User: What surface does this nanobody cover on its target, a rhodanese-related sulfurtransferase from Acidobacteriaceae?

Target: MPMPNTDHLEWLETWYQEQCNGEWEHSHGVHLDTLDESGWQLTINLTGTSAEHIAPRKLAFDSPAGDWITCTLAGGRFEGSGDPRKLEQIIGVFRRWVDAPAASRP

Starting nanobody: QVQLVESGGGLVQPGGSLRLSCAASGFTFDDAVLIWVRQAPGKGPEWIAYIWFDGSTYRDDSTKGRFTISRDNAKNTLYLQMTSLKPEDTALYYCARAGDSSSGLDYRGPGTQVTVSS

Folding the sequences together gives this model.
């Protein structure tokens, strides 16, 4: 199996366009912010999207070298945060969870 | 059940090379972020390298580019290619999976010993 496309931002742009229905993108949408302690936060409300019912998941780690990321999908919402070099990886986690939902129950 | 089993360790001379393998089962390998960790006696664990499900990799600067992590999703196997080995690389090497806590690891293997000695 070839490695997936690593342009996760382009994937998110396409996914966003596919979810737009005149309502979701105005009331909920995709939010990207910076963190007070340096880093990124991505929040995506999944209610009304194709990903609304994906099983809950979490990924978190904080390496000794200060590489950290925390991503959760629960309650119809994706929340990802990470250090300044993790924006692409946060999007990649969301992409993976949407493209290949968990087989095991939460 | 989740299993991670390492192999490929052994005794090697300084300057030598080894390729470690980590065979995984009991989970969807393609979804995992996987880590190689080493631990020398009396020392804490040291995260050497990790690899994301999209193939992107990170490695600790302490190895100075001598170690390369890779994965083969078709075989559910994680690899660590080690070159230019030094006595300070002597340690128990184990693979681990990132989990759902701030500590980052929810499963690890028993490890394979690498000993670098003349």
């Amino acid at each position: 199996m070839p490695m997936p496309n690593t342009d996760h931002l382009e994937w998110l742009e396409t996914w966003y366009q596919e979810q737009c229905n005149g309502e979701w993108e105005h009331s909920h949408g995709v939010h990207l912010d910076t963190l007070d302690e340096s880093g990124w936060q991505l929040t995506i409300n999944l209610t009304g999207t194709s990903a609304e019912h994906i099983a809950p998941r979490k990924l978190a780690f904080d390496s000794p070298a200060g590489d950290w990321i925390t991503c959760t999908l629960a309650g119809g919402r994706f929340e990802g945060s990470g250090d300044p070099r993790k924006l692409e990886q946060i999007i990649g986690v969301f992409r993976r969870w949407v493209d290949a939902p968990a087989a095991s129950r939460p | 059940q989740v299993q991670l089993v390492e192999s490929g360790g052994g005794l090697v001379q300084p300057g030598g090379s080894l390729r470690l393998s980590c065979a995984a089962s009991g989970f969807t390998f393609d979804d995992a972020v996987l880590i190689w960790v080493r631990q020398a006696p009396g020392k804490g664990p040291e995260w050497i390298a990790y690899i994301w499900f999209d193939g992107s990799t990170y490695r600790d600067d302490s190895t100075k580019g001598r170690f390369t992590i890779s994965r083969d999703n078709a075989k559910n196997t994680l690899y660590l290619q080690m070159t230019s080995l030094k006595p300070e690389d002597t340690a128990l090497y184990y693979c681990a999976r990132a989990g759902d806590s701030s500590s980052g690891l929810d499963y690890r293997g028993p490890g394979t010993q690498v000993t670098v000695s003349s």

Reply: It covers the target's strand from Arg57 to Ser63, nearby Asp67 and Ile69, and a helical face bearing Gln89, Val93 and Arg96. Hydrophobic Leu59 and Phe61 lie amid charged and polar neighbours. Numbering runs sequentially along each chain, not by an antibody scheme. All structures and effects on binding here are computed predictions, not measurements.

User: What does Tyr58Phe do in the binder's CDR2?

Reply: Tyr58 grazes the target's Asp67, Arg85, Lys86 and Gln89. The edit is predicted to be harmless. Phenylalanine rests against Gln89, suggesting that the hydroxyl adds little. The starting design remains the reference, the best so far, on which each candidate is built.

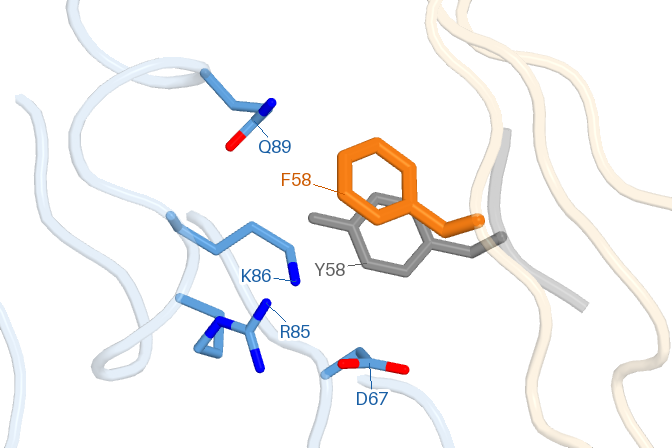
Tyr58Phe, with the old side chain gray, the new one orange, and target Asp67, Arg85, Lys86 and Gln89 blue. In every panel, a dashed line is a polar contact in that particular model; a bond that most other predictions lack is treated as absent in the text.

User: And Tyr50Met, also in CDR2?

Reply: Tyr50 lies against target Phe61 and Asp67, hydrogen bonding to the latter. This candidate is predicted to bind worse, so tyrosine stays. Methionine keeps only the Phe61 contact, probably because it has no hydroxyl to offer the carboxylate.

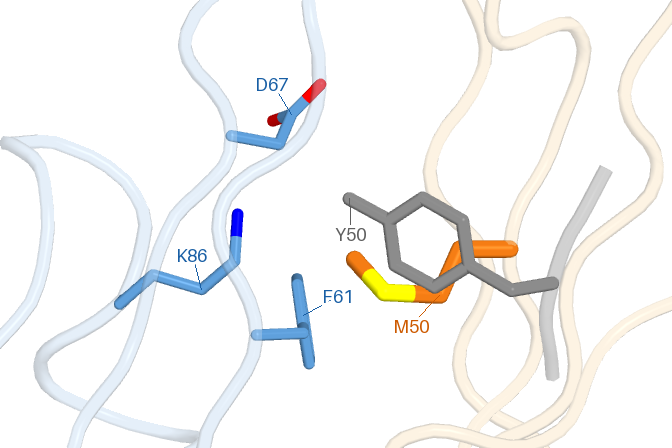
Tyr50Met beside target Phe61, Asp67 and Lys86.

User: What about Asp100Leu in CDR3?

Reply: Asp100 sits against target Lys58. Predicted affinity is about the same, and the reference stands. Leucine only brushes Lys58, and binder Asp54 loses its packing with target His8. The negative charge at position 100 seems dispensable.

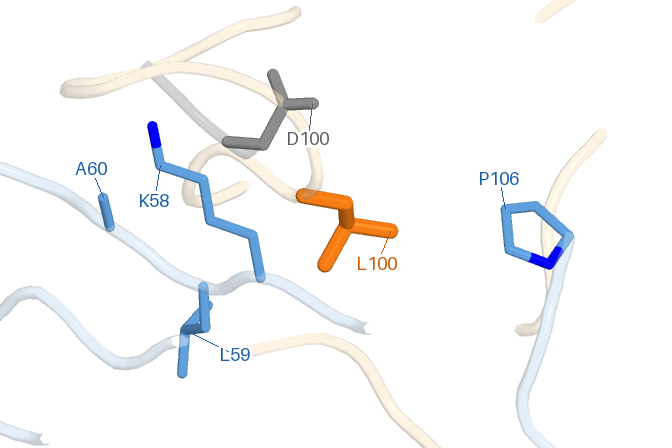
Asp100Leu with target Lys58, Leu59, Ala60 and Pro106.

User: How does Asp100Tyr compare?

Reply: It replaces the same aspartate beside target Lys58 and is predicted to be neutral, so it is not kept. Tyrosine maintains that contact, but its ring apparently adds nothing useful.

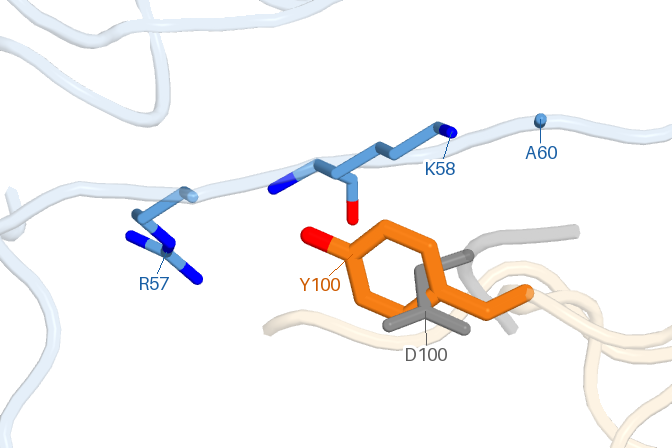
Asp100Tyr near target Arg57, Lys58 and Ala60.

User: What happens with Ala98Leu in CDR3?

Reply: Ala98 lightly contacts target Leu59 and Phe61. The edit is expected to reduce affinity sharply and is dropped. The binder cannot be placed reliably, so its new contacts are unknown; leucine may be too bulky this close to the strand.

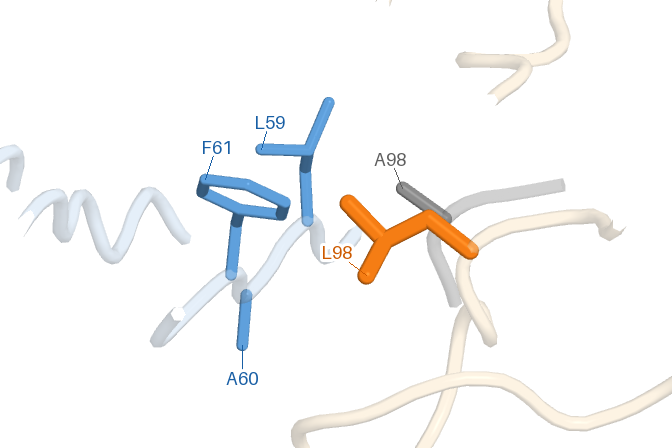
Ala98Leu with target Leu59, Ala60 and Phe61.

User: And Ser101Val, further along that loop?

Reply: Ser101 just reaches target Ala60. Valine is predicted to be harmless, leaving the reference unchanged. It fits more closely against Ala60, though that contact seems too minor to matter.

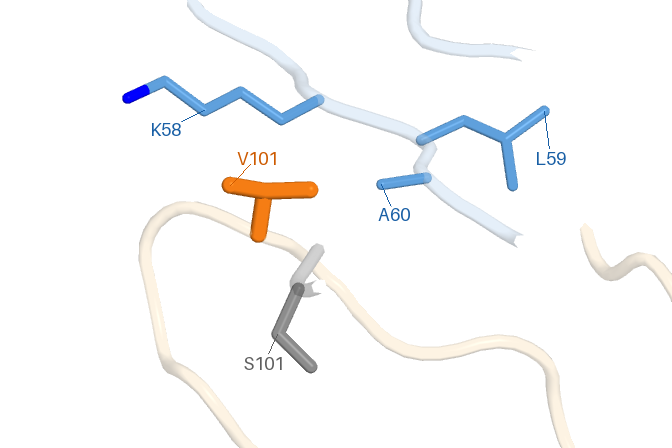
Ser101Val beside target Lys58, Leu59 and Ala60.

User: What does Asp100Gly do?

Reply: It removes the side chain that meets target Lys58. Affinity is expected to hold steady, and the edit is not adopted. Glycine's backbone hydrogen bonds to Lys58, while binder Trp52 and Asp54 lose packing with target Val93 and His8, respectively. These changes may offset one another.

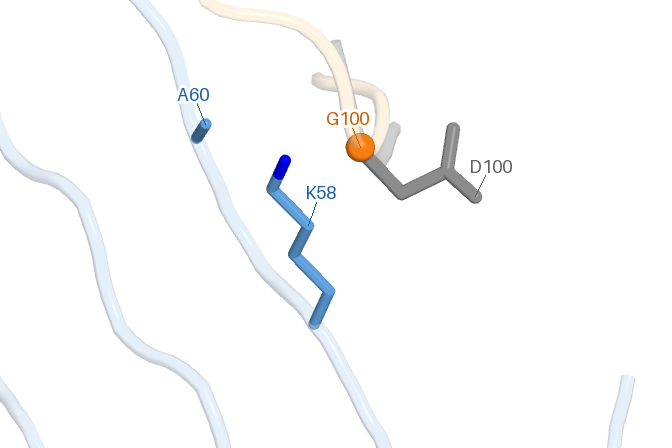
Asp100Gly with target Lys58 and Ala60.

User: How about Phe53Val in CDR2?

Reply: Phe53 covers Gly92, Val93 and Arg96 on the target's helix. This candidate is predicted to bind far worse, so phenylalanine remains. No dependable binding arrangement emerges. Valine is plausibly too short to replace a broad ring lying across the helix.

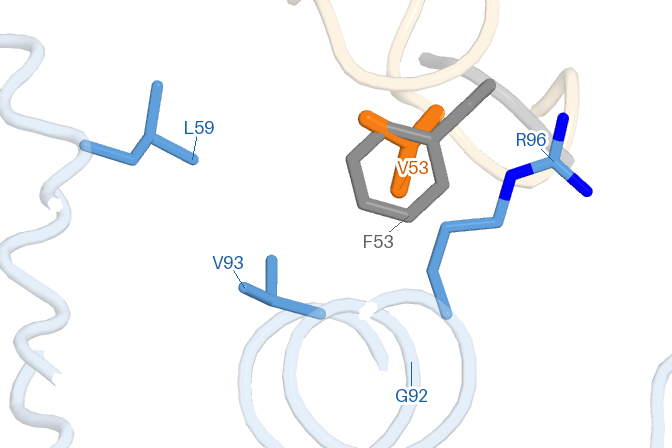
Phe53Val among target Leu59, Gly92, Val93 and Arg96.

User: And Tyr50Leu?

Reply: This removes the tyrosine that contacts target Phe61 and hydrogen bonds to Asp67. The edit is predicted to be harmful and is discarded. The complex is too uncertain to read contacts from, but leucine, like methionine, lacks both ring and hydroxyl, so hydrophobicity alone appears insufficient.

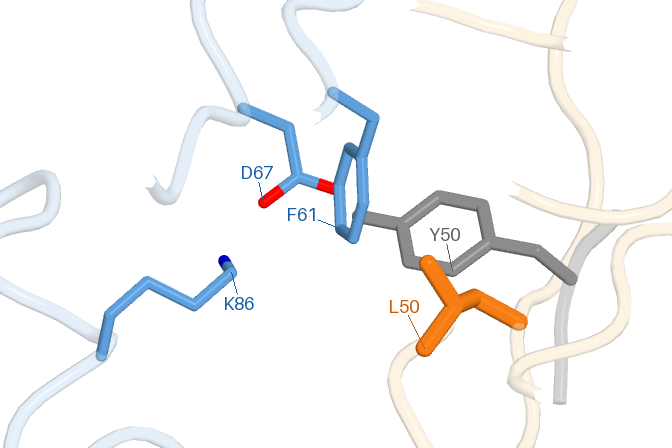
Tyr50Leu near target Phe61, Asp67 and Lys86.

User: What about Trp52Met in CDR2?

Reply: Trp52 spans target Leu59, Phe61, Ile69, Gln89 and Val93. The edit is expected to enhance affinity, and this candidate becomes the reference. Methionine retains only Phe61 and Gln89, but binder Val33 now meets target Phe61, binder Phe53 reaches target Leu59, and binder Asp54 hydrogen bonds to target Gln89. A smaller side chain may let its neighbours settle closer.

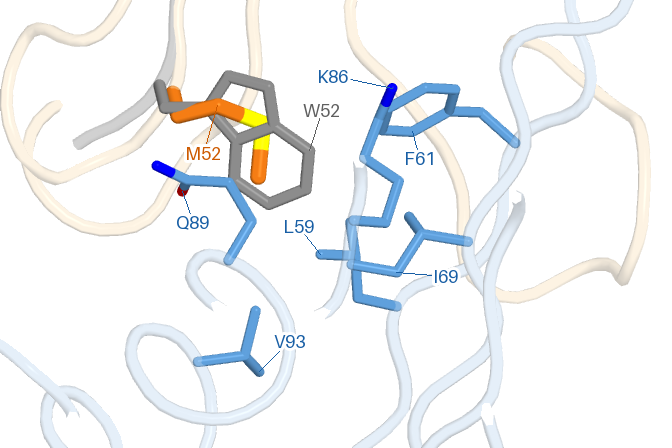
Trp52Met among target Leu59, Phe61, Ile69, Lys86, Gln89 and Val93.

User: What does Asp100Glu do on that background?

Reply: Here Asp100 leans on target Lys58 and hydrogen bonds to it through the backbone. Glutamate is predicted to be helpful and joins Met52 in the reference. It only skims Lys58, so the contacts do not explain the gain.

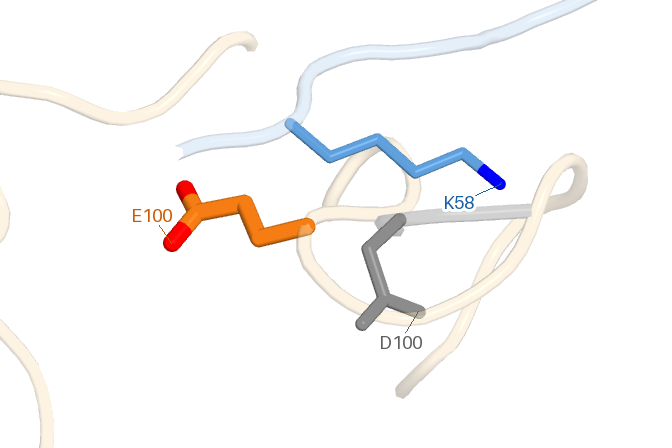
Asp100Glu beside target Lys58.

User: And Met52Phe?

Reply: Met52 contacts target Phe61 and Gln89. The candidate is predicted to bind better and becomes the reference, keeping Glu100. Phenylalanine holds both contacts and adds target Ile69 and Lys86. Its ring probably fills the space more fully than methionine, without tryptophan's bulk.

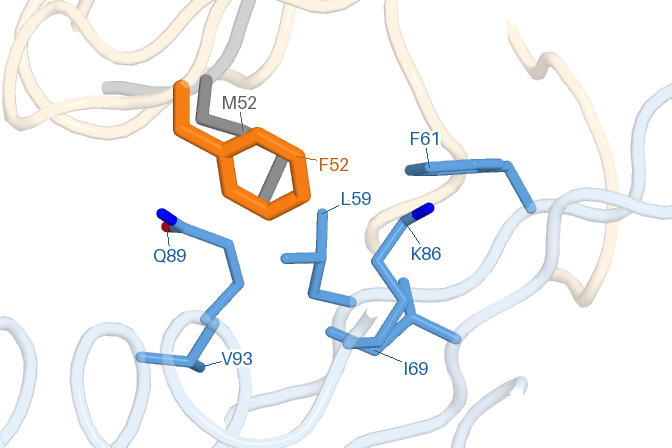
Met52Phe among target Leu59, Phe61, Ile69, Lys86, Gln89 and Val93.

User: How does Ala98Val fare?

Reply: Ala98 now nestles against target Phe61. Valine is expected to reduce affinity, so alanine stays. It touches target Leu59 as well as Phe61, but binder Val33 loses Phe61, and the backbone hydrogen bond with target Ala60 passes from binder Gly99 to Gly104. The extra bulk seems to shift CDR3.

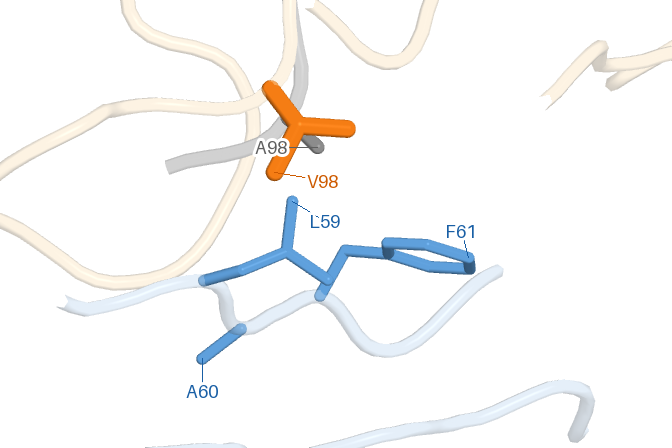
Ala98Val with target Leu59, Ala60 and Phe61.

User: What about Ser102Leu in CDR3?

Reply: Ser102 makes glancing contact with target Lys58 and Ala60. This edit is predicted to be harmful, and the reference holds. Leucine lies against target Ala60, Phe61 and Asp62. Those added contacts do not explain the decline, though accommodating leucine might strain the loop.

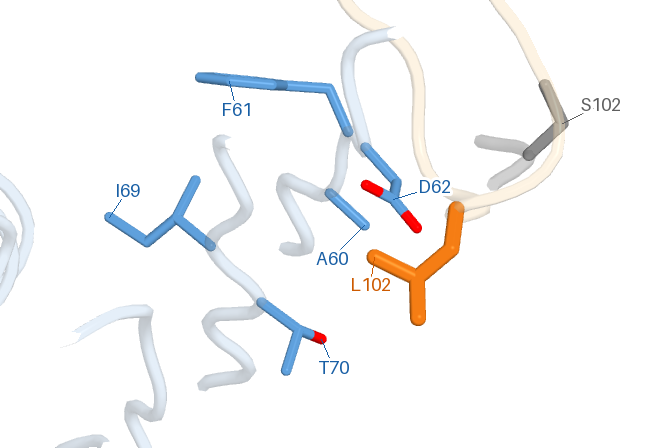
Ser102Leu, with the old binder laid onto the new pose, near target Ala60, Phe61, Asp62, Ile69 and Thr70.

User: And Ala98Ser?

Reply: This adds a hydroxyl to the methyl group facing target Phe61. The candidate is predicted to bind much worse and is set aside. Serine keeps that contact and hydrogen bonds to target Ala60's backbone, while binder Ile35 also reaches Phe61. However, binder Tyr50, Phe52 and Tyr58 lose packing with target Lys86, Phe61 and Gln89, respectively. Satisfying the hydroxyl may pull CDR2 out of position.

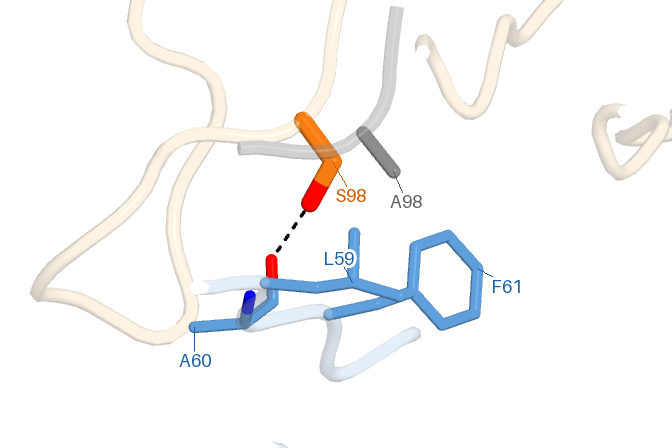
Ala98Ser beside target Leu59, Ala60 and Phe61.

User: What does Phe29Leu do in CDR1?

Reply: Phe29 has no consistent contact with the target. The edit is expected to reduce affinity greatly and is not kept. Leucine has no lasting contact either, and binder Asp30 gains a salt bridge to target Arg96, so the contacts leave the loss unexplained. The ring may support CDR1 from within.

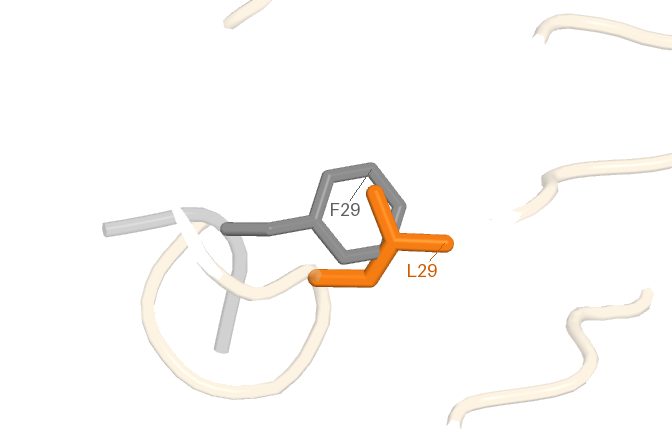
Phe29Leu, with no target residue near enough to be drawn.

User: Which design comes out best overall?

Reply: The one carrying Trp52Phe, reached through methionine, and Asp100Glu. It is predicted to bind far better than the starting nanobody, with a confidently modelled interface.

Final nanobody: QVQLVESGGGLVQPGGSLRLSCAASGFTFDDAVLIWVRQAPGKGPEWIAYIFFDGSTYRDDSTKGRFTISRDNAKNTLYLQMTSLKPEDTALYYCARAGESSSGLDYRGPGTQVTVSS

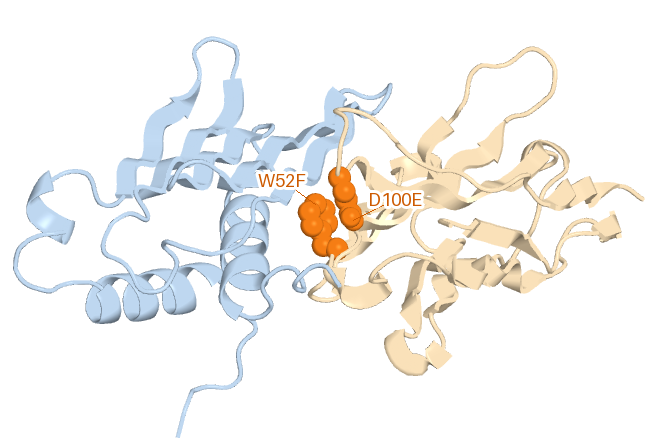
The whole final complex, with the target pale blue, the binder pale orange, and the Trp52Phe and Asp100Glu side chains as orange spheres.

User: So what does this target want from a binder?

Reply: The predictions favor a close hydrophobic fit around target Phe61, supplied by binder Val33, Trp47, Tyr50, Phe52 and Ala98. In CDR2, position 52 does best with phenylalanine, position 53 favors a ring spanning target Leu59, Val93 and Arg96, and position 50 favors tyrosine, which finishes hydrogen bonded to target Asp67 and Lys86.

Polar contacts surround that core. Binder Asp31 forms salt bridges with target Arg57 and Arg96, binder Asp54 and Ser56 hydrogen bond to target His8 and Gln89, respectively, and binder Gly99 pairs backbones with target Ala60, although no edit tests these directly. Binder position 100 tolerates varied side chains, with glutamate the only replacement predicted to help.

The predictions argue against enlarging binder Ala98 or making it polar, putting leucine at 102, or exchanging the rings at 29, 50 and 53 for aliphatic side chains. They favor residues that fit alongside their neighbours, since extra contacts at a single position do not reliably raise expected affinity.